KhpA is an RNA-binding protein, here from a bacterium of the Patescibacteria group. The site addressed by a nanobody combined helical surfaces, a short lysine-bearing loop, and a strand leading into an acidic stretch.

Target sequence: MKQLIEYIVSNIVNHPENVQVTEESTDDKDLTKYLIKVDPEDVGRVIGKQGKVIKSIRQIVRIASIQKGTRAIVDLLEEGSLVEAPTTETV

Starting nanobody: QVQLQESGGGLVQPGGSLRLSCAASGFTLRRFFMSWVRQAPGEGREWVSTIYNGGDLTYYADSVEGRFTIARDNVKNTLYLLMDSLKSDDTAVYYCAREKVRRGELVPDYWGQGTQVTVSS

Computed backbone of the complex, before any changes:
């Protein structure tokens, strides 16, 4: 699963060398969380128009996990984007 | 405090052009994904366009693609929407929005007050 996600994302971004997929265990033994980290320039490419790209990735992963008898959550790691919470930046 | 202030709306004839501005304060505009959204009278809000980091990745709703251009000036901290070939269906209040990325989705966290665009025949 991790390799599938890495393959897909690496083929749609400008900085494939910065693609990282982290597998996290959950309290549910049958549910695994995958976090996608990409270069900040590429966050918009992974999301796509109205989220269509990230939704397609989730659908592919959902289908693949059913064949394995497992469940998966796919999220994009916010830390790897240029998007920030409002800050008190001065000068 | 974060503020977004739209301007540049007005009355225009069909086929005309307008440039909307969204002056941003309290944050650095180029660090955020920014969108234009519009709301026609009696209707829900309709996404128009989004500009992603660096300004080299833009998306448009099918209804405006080829006619509208989203741009930003990082020195002036201002977002623009250049509207050409305007139609009566483009009549709406236009809002700029700052986007927050949550779990791979864009979620608006701040909105401007809007600027009215009226295209009358």

In the starting model, binder F33, Y52 and L57 gathered around target G44, while V101 in CDR3 rested on target I47. The binder's W47, Y59, Y60 and D62 all met target K49, the last through a salt bridge. Numbering runs sequentially along each chain and follows no antibody scheme.

Nothing was measured experimentally; all structures and binding effects were computed. A script made swaps in the incumbent, the best design so far, and they were carried forward only when the new design replaced it.

## Design 1: R103G

In CDR3, binder R103 formed a salt bridge with target D75 and a backbone hydrogen bond to target R58. Swapping it for glycine was predicted to be harmless, though it earned no promotion. The backbone kept its bond and added one to target E78, which may have offset the lost bridge.

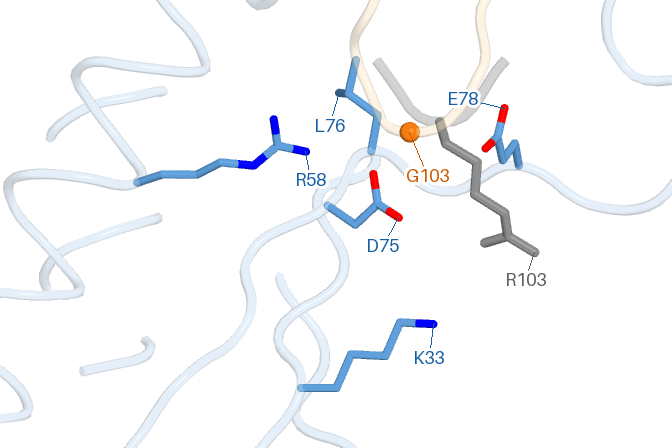
R103G near target R58, D75 and E78, with the old side chain in gray, the new residue in orange and target residues in blue. Throughout, dashed lines are the polar contacts of just the one model drawn; the text goes by what most predictions agree on, which may be fewer bonds.

## Design 2: F32Y, N53G, R103G

R103G was combined with swaps at two marginal contacts: binder F32 grazed target L82 and E84, and binder N53 grazed target P40 and E41. The design was inferior by the score and could not be placed reliably. Two new glycines may have loosened the loops, but no single swap could be blamed.

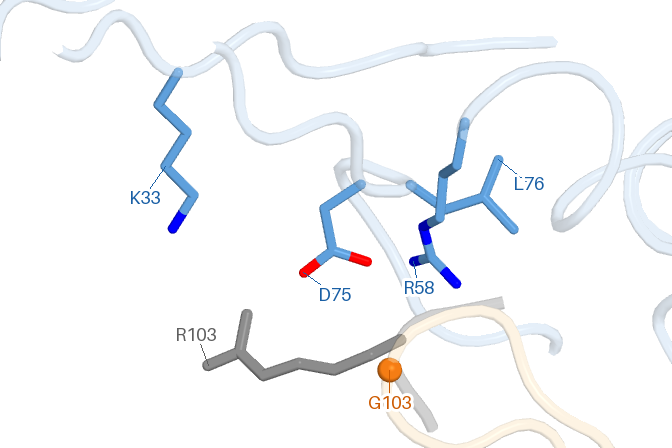
R103G with target K33, R58, D75 and L76.

## Design 3: F32Y, R103S

Tyrosine again replaced the peripheral F32, while serine replaced the arginine paired with target D75. Predicted binding was essentially unchanged, and the incumbent stayed. Y32 brushed target S81, and S103 retained the backbone bond to target R58. Once more, the salt bridge appeared dispensable.

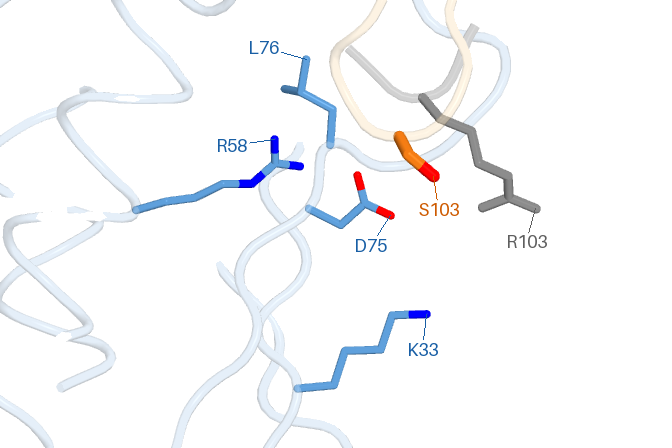
R103S beside target R58, D75 and L76.

## Design 4: V101F

Binder V101, which lay against target I47, was enlarged to phenylalanine. The swap was predicted to be harmful, and no dependable pose emerged. A rigid aromatic ring may have been too bulky for this hydrophobic patch.

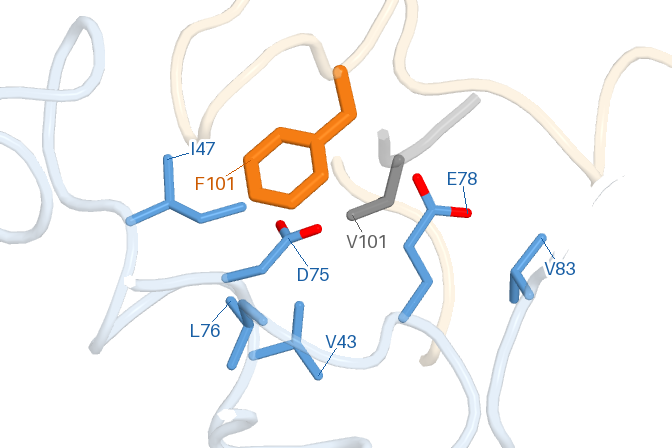
V101F among target V43, I47, L76 and E78.

## Design 5: N53Y

Tyrosine replaced N53, a CDR2 residue only just in reach of target P40 and E41. The result was level with the incumbent by the score and was not kept. The ring settled against target P40 and L82, so added contact alone did not ensure a gain.

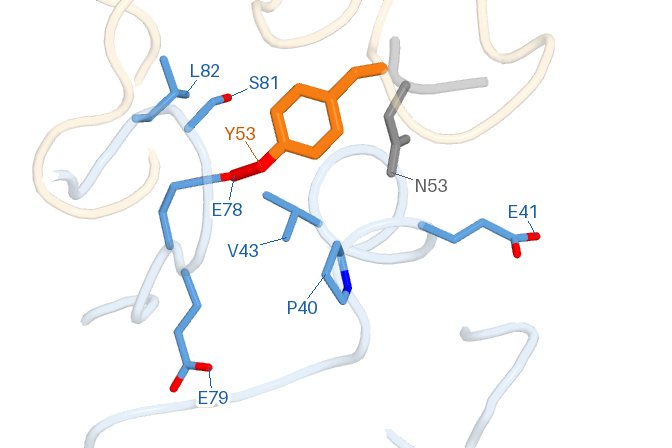
N53Y near target P40, E41 and L82.

## Design 6: R31Y, F33D

Two CDR1 residues changed: R31, which formed a salt bridge with target E89, and F33, which covered target V43 and G44. Predicted binding was reduced, and the binder's placement became uncertain. Burying aspartate against a nonpolar surface could have been costly, although its effect was not separated from that of R31Y.

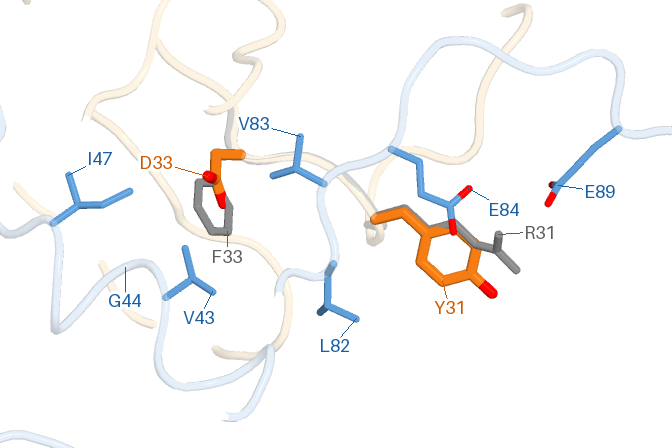
R31Y and F33D, laid onto the earlier design's pose, with target V43, G44 and E89.

## Design 7: F33H

The same phenylalanine over target V43 and G44 was changed alone to histidine. This design was superior by the score and became the incumbent.

H33 only grazed target V43, but the pose shifted. Binder Y59 gained a hydrogen bond to the backbone of target G44, and binder Y52 lost its bond to target G48. The smaller, more polar ring probably helped by letting its neighbors reseat.

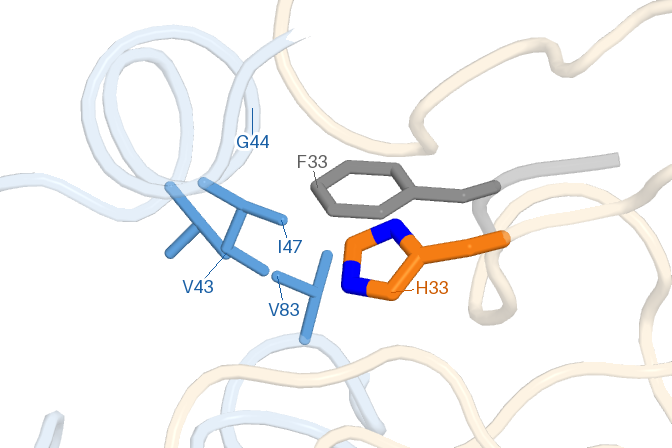
F33H beside target V43, G44 and I47.

## Design 8: Y52F

Binder Y52 now leaned on target G44 and I47, and the swap removed its hydroxyl. Predicted binding was improved, and F52 was carried forward. The ring remained on target G44. A hydroxyl that had lost its partner plausibly carried a desolvation cost, which phenylalanine avoided.

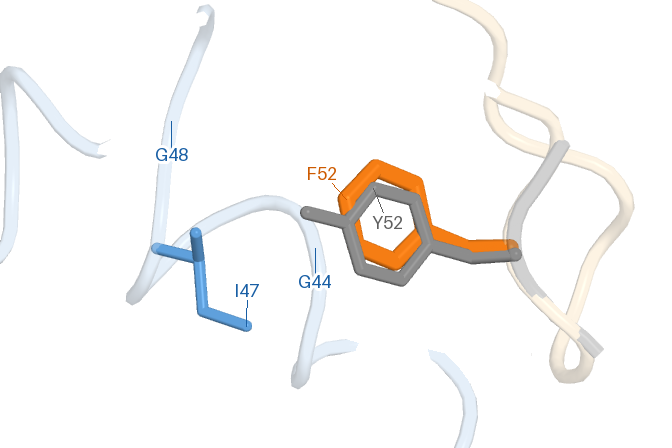
Y52F with target G44, I47 and G48.

## Design 9: G54R, K100V, V101L

Before these swaps, binder G54 skimmed target P40 and E41, binder K100 had no lasting contact, and binder V101 touched target I47 and E78. The set was predicted to be helpful, and all three entered the incumbent.

R54 lay against target P40, V100 still had no steady partner, and L101 reached target L76 as well as I47 and E78. Leucine may have bridged the hydrophobic side chains of helix and strand, though this design alone could not apportion the credit.

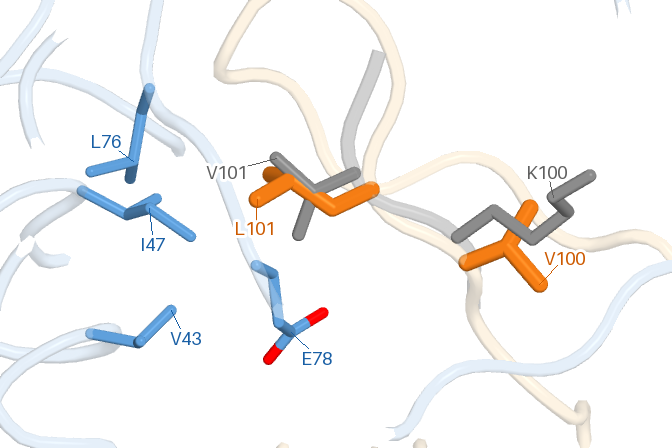
V101L and K100V with target V43, I47, L76 and E78.

## Design 10: N53G, G104N

Binder N53 by now brushed target E78, while G104 in CDR3 hovered near target I47, I54, R58, D75 and L76. Exchanging their residue types proved superior by the score and gave a new incumbent.

In a shifted pose, N104 rested on target I54 and R58 and hydrogen-bonded to the backbone of target V74 and L76. G53 scarcely reached target P40, and binder R103 lost its bond to target R58. An amide can both donate to and accept from an exposed strand edge, making N104 the likelier, though unproven, contributor.

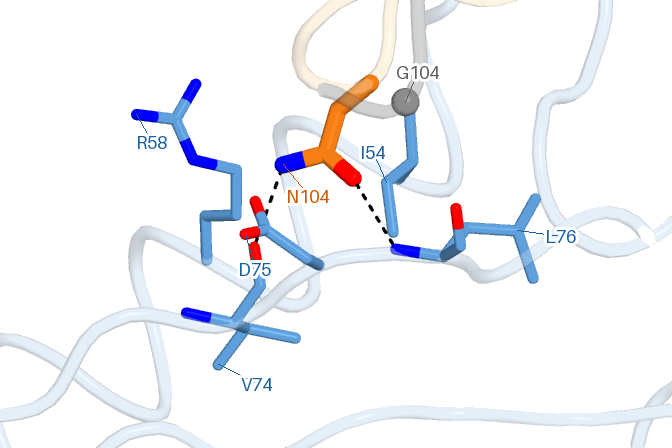
G104N among target I54, R58, V74, D75 and L76.

## Design 11: L57Y, Y59E, L101M

Binder L57 contacted target G44 and R45, and L101 spanned target I47 and L76. Binder Y59 bonded to target G44 and lay along G48 and K49. With all three swapped, predicted binding was greatly reduced.

Y57 kept the same partners, but E59 touched only target K49, and M101 traded target L76 for E78. The pose moved: binder N104 gained packing on target L76 but lost its bond to V74, and binder L106 left target I47. The penalty probably reflected these scattered losses.

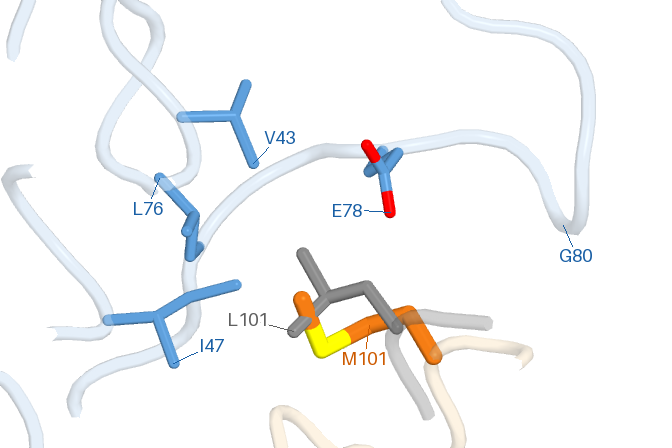
L101M near target I47, L76 and E78.

## Design 12: F52Q, G53I

These adjacent CDR2 swaps replaced the ring on target G44 and the glycine just touching target P40. The design was far inferior by the score, with no trustworthy pose. Glutamine may have been a poor substitute for a flat nonpolar face, or branched isoleucine may have strained the loop.

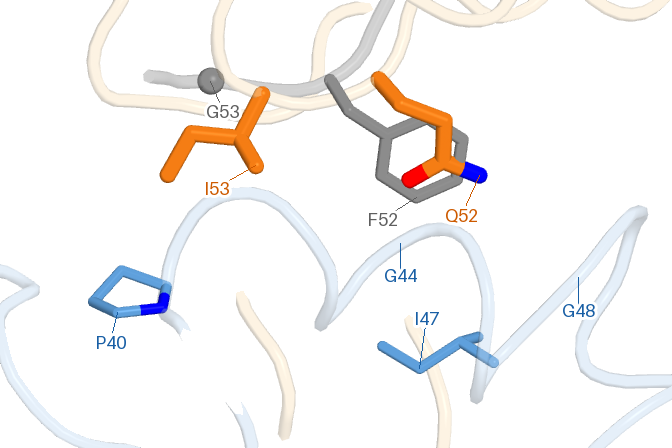
F52Q and G53I with target P40, G44, I47 and G48.

## Design 13: F52H, Y59S, N104D

The swaps altered both binder rings on target G44, F52 and Y59, along with the amide bonded to target V74 and L76. Together they were predicted to be very harmful, and the complex could not be modelled with confidence. Serine lacks tyrosine's reach, and charged aspartate cannot donate a hydrogen bond, but the three effects were not separable.

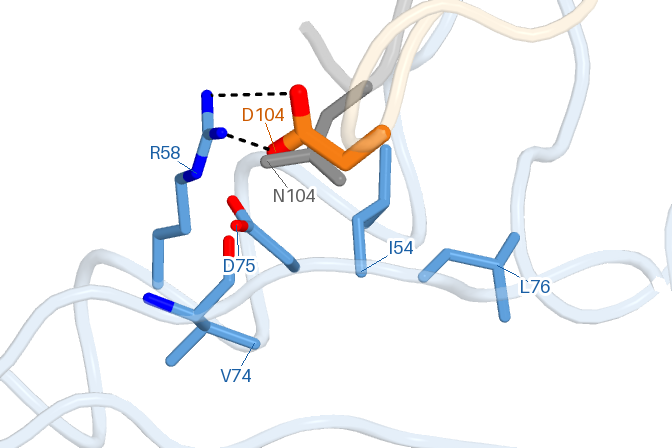
N104D beside target I54, R58, V74, D75 and L76.

## Design 14: R54V, L101F

Valine replaced binder R54, which touched target P40, and phenylalanine replaced the leucine on target I47 and L76. Predicted binding was sharply reduced. Both positions kept their partners, and V54 added target E41, so the contacts did not explain the result. Poor ring fit or the loss of positive charge near an acidic surface were possible causes.

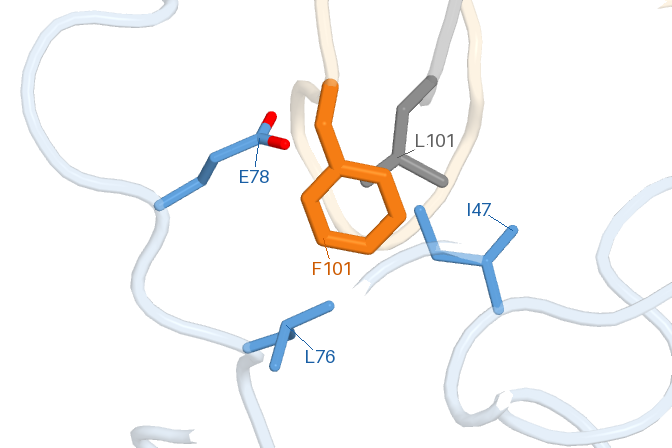
L101F with target I47, L76 and E78.

## Design 15: L101V

Binder L101, spanning target I47 and L76, was returned to valine on its own. By the score, the reversion was far inferior. V101 touched only target E78, and new contacts between binder N104 and target D75 did not compensate. This isolated the value of leucine in the incumbent, probably a matter of reaching both hydrophobic partners.

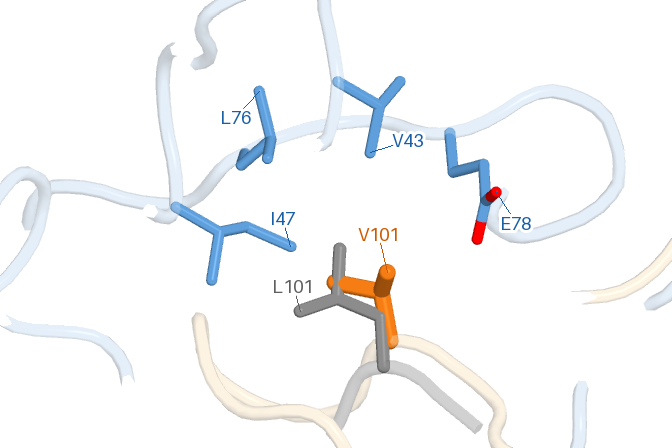
L101V among target V43, I47, L76 and E78.

## Design 16: R31D, G55S

Neither R31 in CDR1 nor G55 in CDR2 had a steady target contact at this stage. Swapping them for aspartate and serine was predicted to be helpful, and both were adopted.

The pose shifted, with S55 lying against target E41 and hydrogen-bonding to its backbone. D31 found no lasting partner. The small hydroxyl offered the more direct explanation, although an effect of the charge reversal could not be excluded.

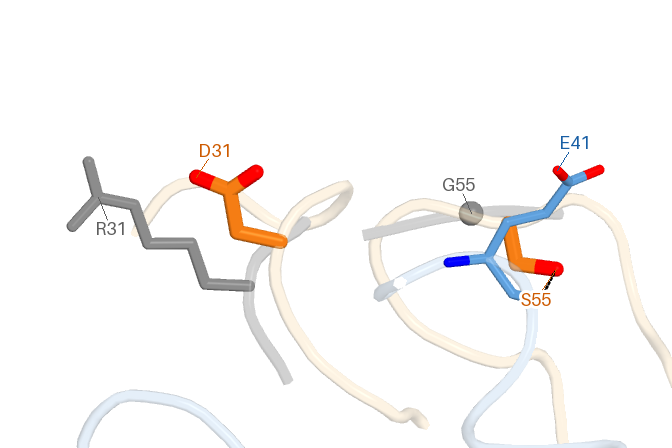
G55S and R31D with target E41.

## Design 17: D31S, H33F, L101V

In the new incumbent, binder H33 touched and hydrogen-bonded to target E78, L101 remained on target I47 and L76, and binder D31 was free. Changing all three left predicted binding greatly reduced and the pose unresolved. Valine had already fared badly alone, and phenylalanine could not have supplied histidine's hydrogen bond.

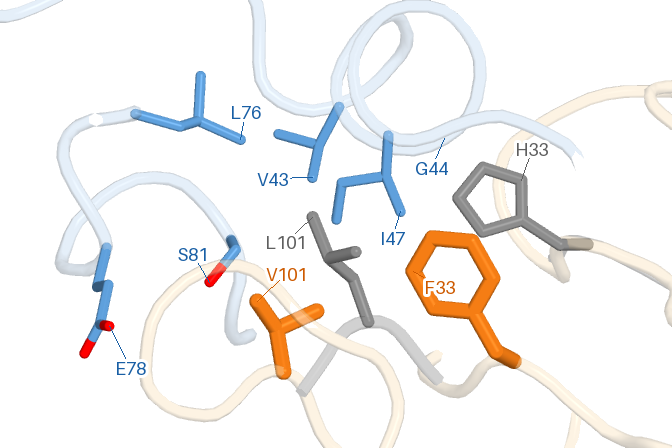
L101V and H33F near target V43, G44, I47, L76 and E78.

## Design 18: L101M

Methionine was tried alone in place of the binder's leucine on target I47 and L76. The swap was predicted to be harmful. M101 reached the same two residues, so the contacts gave no clear reason; its more flexible chain may have cost more to immobilize or fitted less snugly.

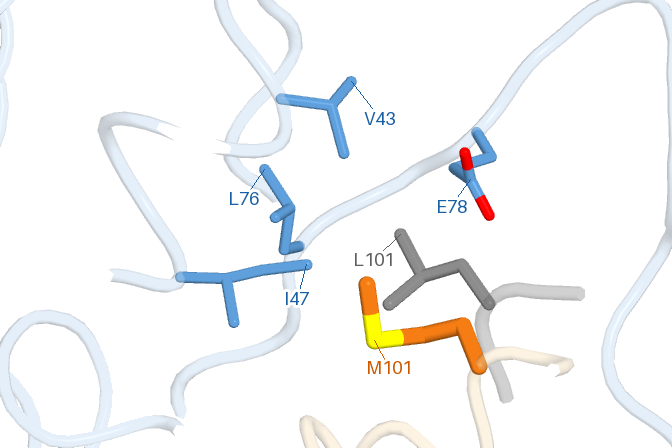
L101M beside target V43, I47, L76 and E78.

## Design 19: S55Y, Y59T, L101F

Binder S55 and Y59 bonded to the backbone of target E41 and G44, respectively, and L101 sat on target I47 and L76. The triple swap was far inferior by the score and yielded no reliable pose. Larger rings at 55 and 101 may have crowded the interface, while threonine was probably too short to preserve the bond from 59.

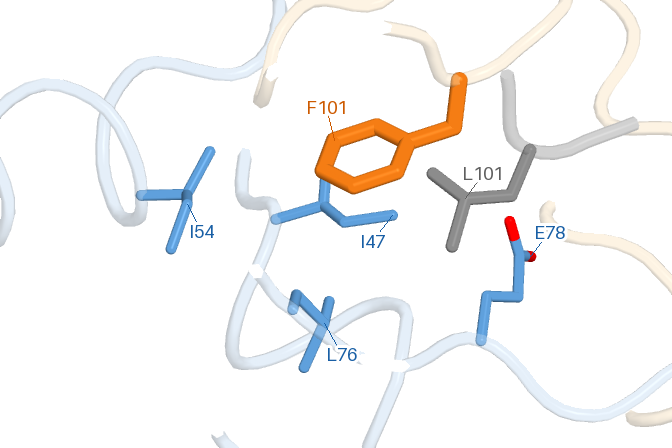
L101F with target I47, I54, L76 and E78.

## What the predictions favored

Design 16 was the overall best, far superior to the start by the score. It carried R31D, F33H, Y52F, N53G, G54R, G55S, K100V, V101L and G104N, and its interface was predicted with confidence.

Final nanobody: QVQLQESGGGLVQPGGSLRLSCAASGFTLRDFHMSWVRQAPGEGREWVSTIFGRSDLTYYADSVEGRFTIARDNVKNTLYLLMDSLKSDDTAVYYCAREVLRRNELVPDYWGQGTQVTVSS

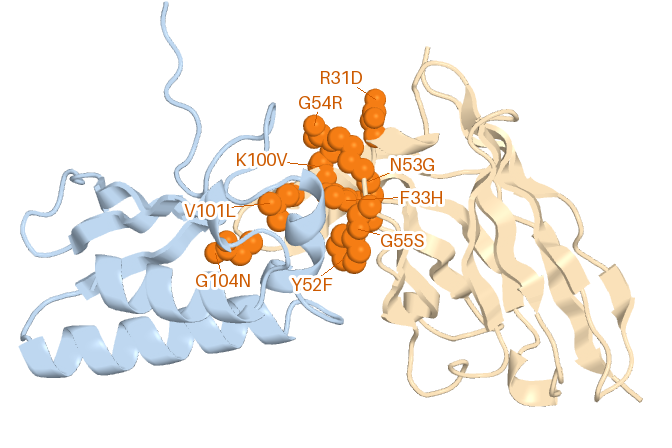
The final complex, with the target in pale blue, the binder in pale orange and side chains that differ from the start as orange spheres.

The best-supported preferences came from single swaps. At binder position 101, the predictions favored leucine across target I47 and L76, over shorter valine or flexible methionine; every design with phenylalanine there also lost ground. At 52 they preferred phenylalanine to tyrosine against target G44. At 33 they preferred histidine, which eventually bonded to target E78, to phenylalanine.

Around these residues, the favored binder offered neutral hydrogen-bonding side chains to the target's backbone: S55 to target E41, Y59 to target G44, and N104 to target V74 and L76. Binder R54 lay on target P40 and ultimately paired with target E79. The evidence for these four came from combined swaps and was less certain. The binder's framework residues W47, Y60 and D62 still held target K49 but were never varied.

The predictions gave little reason to preserve the original salt bridge from binder position 103 or to add bulk at 53. They went against designs that put acids at 33, 59 or 104, shortened Y59, or placed glutamine or histidine at 52, although each of those swaps came with others. Overall, they favored closely sized nonpolar side chains on target G44, I47 and L76, surrounded by polar groups able to reach the target's exposed backbone.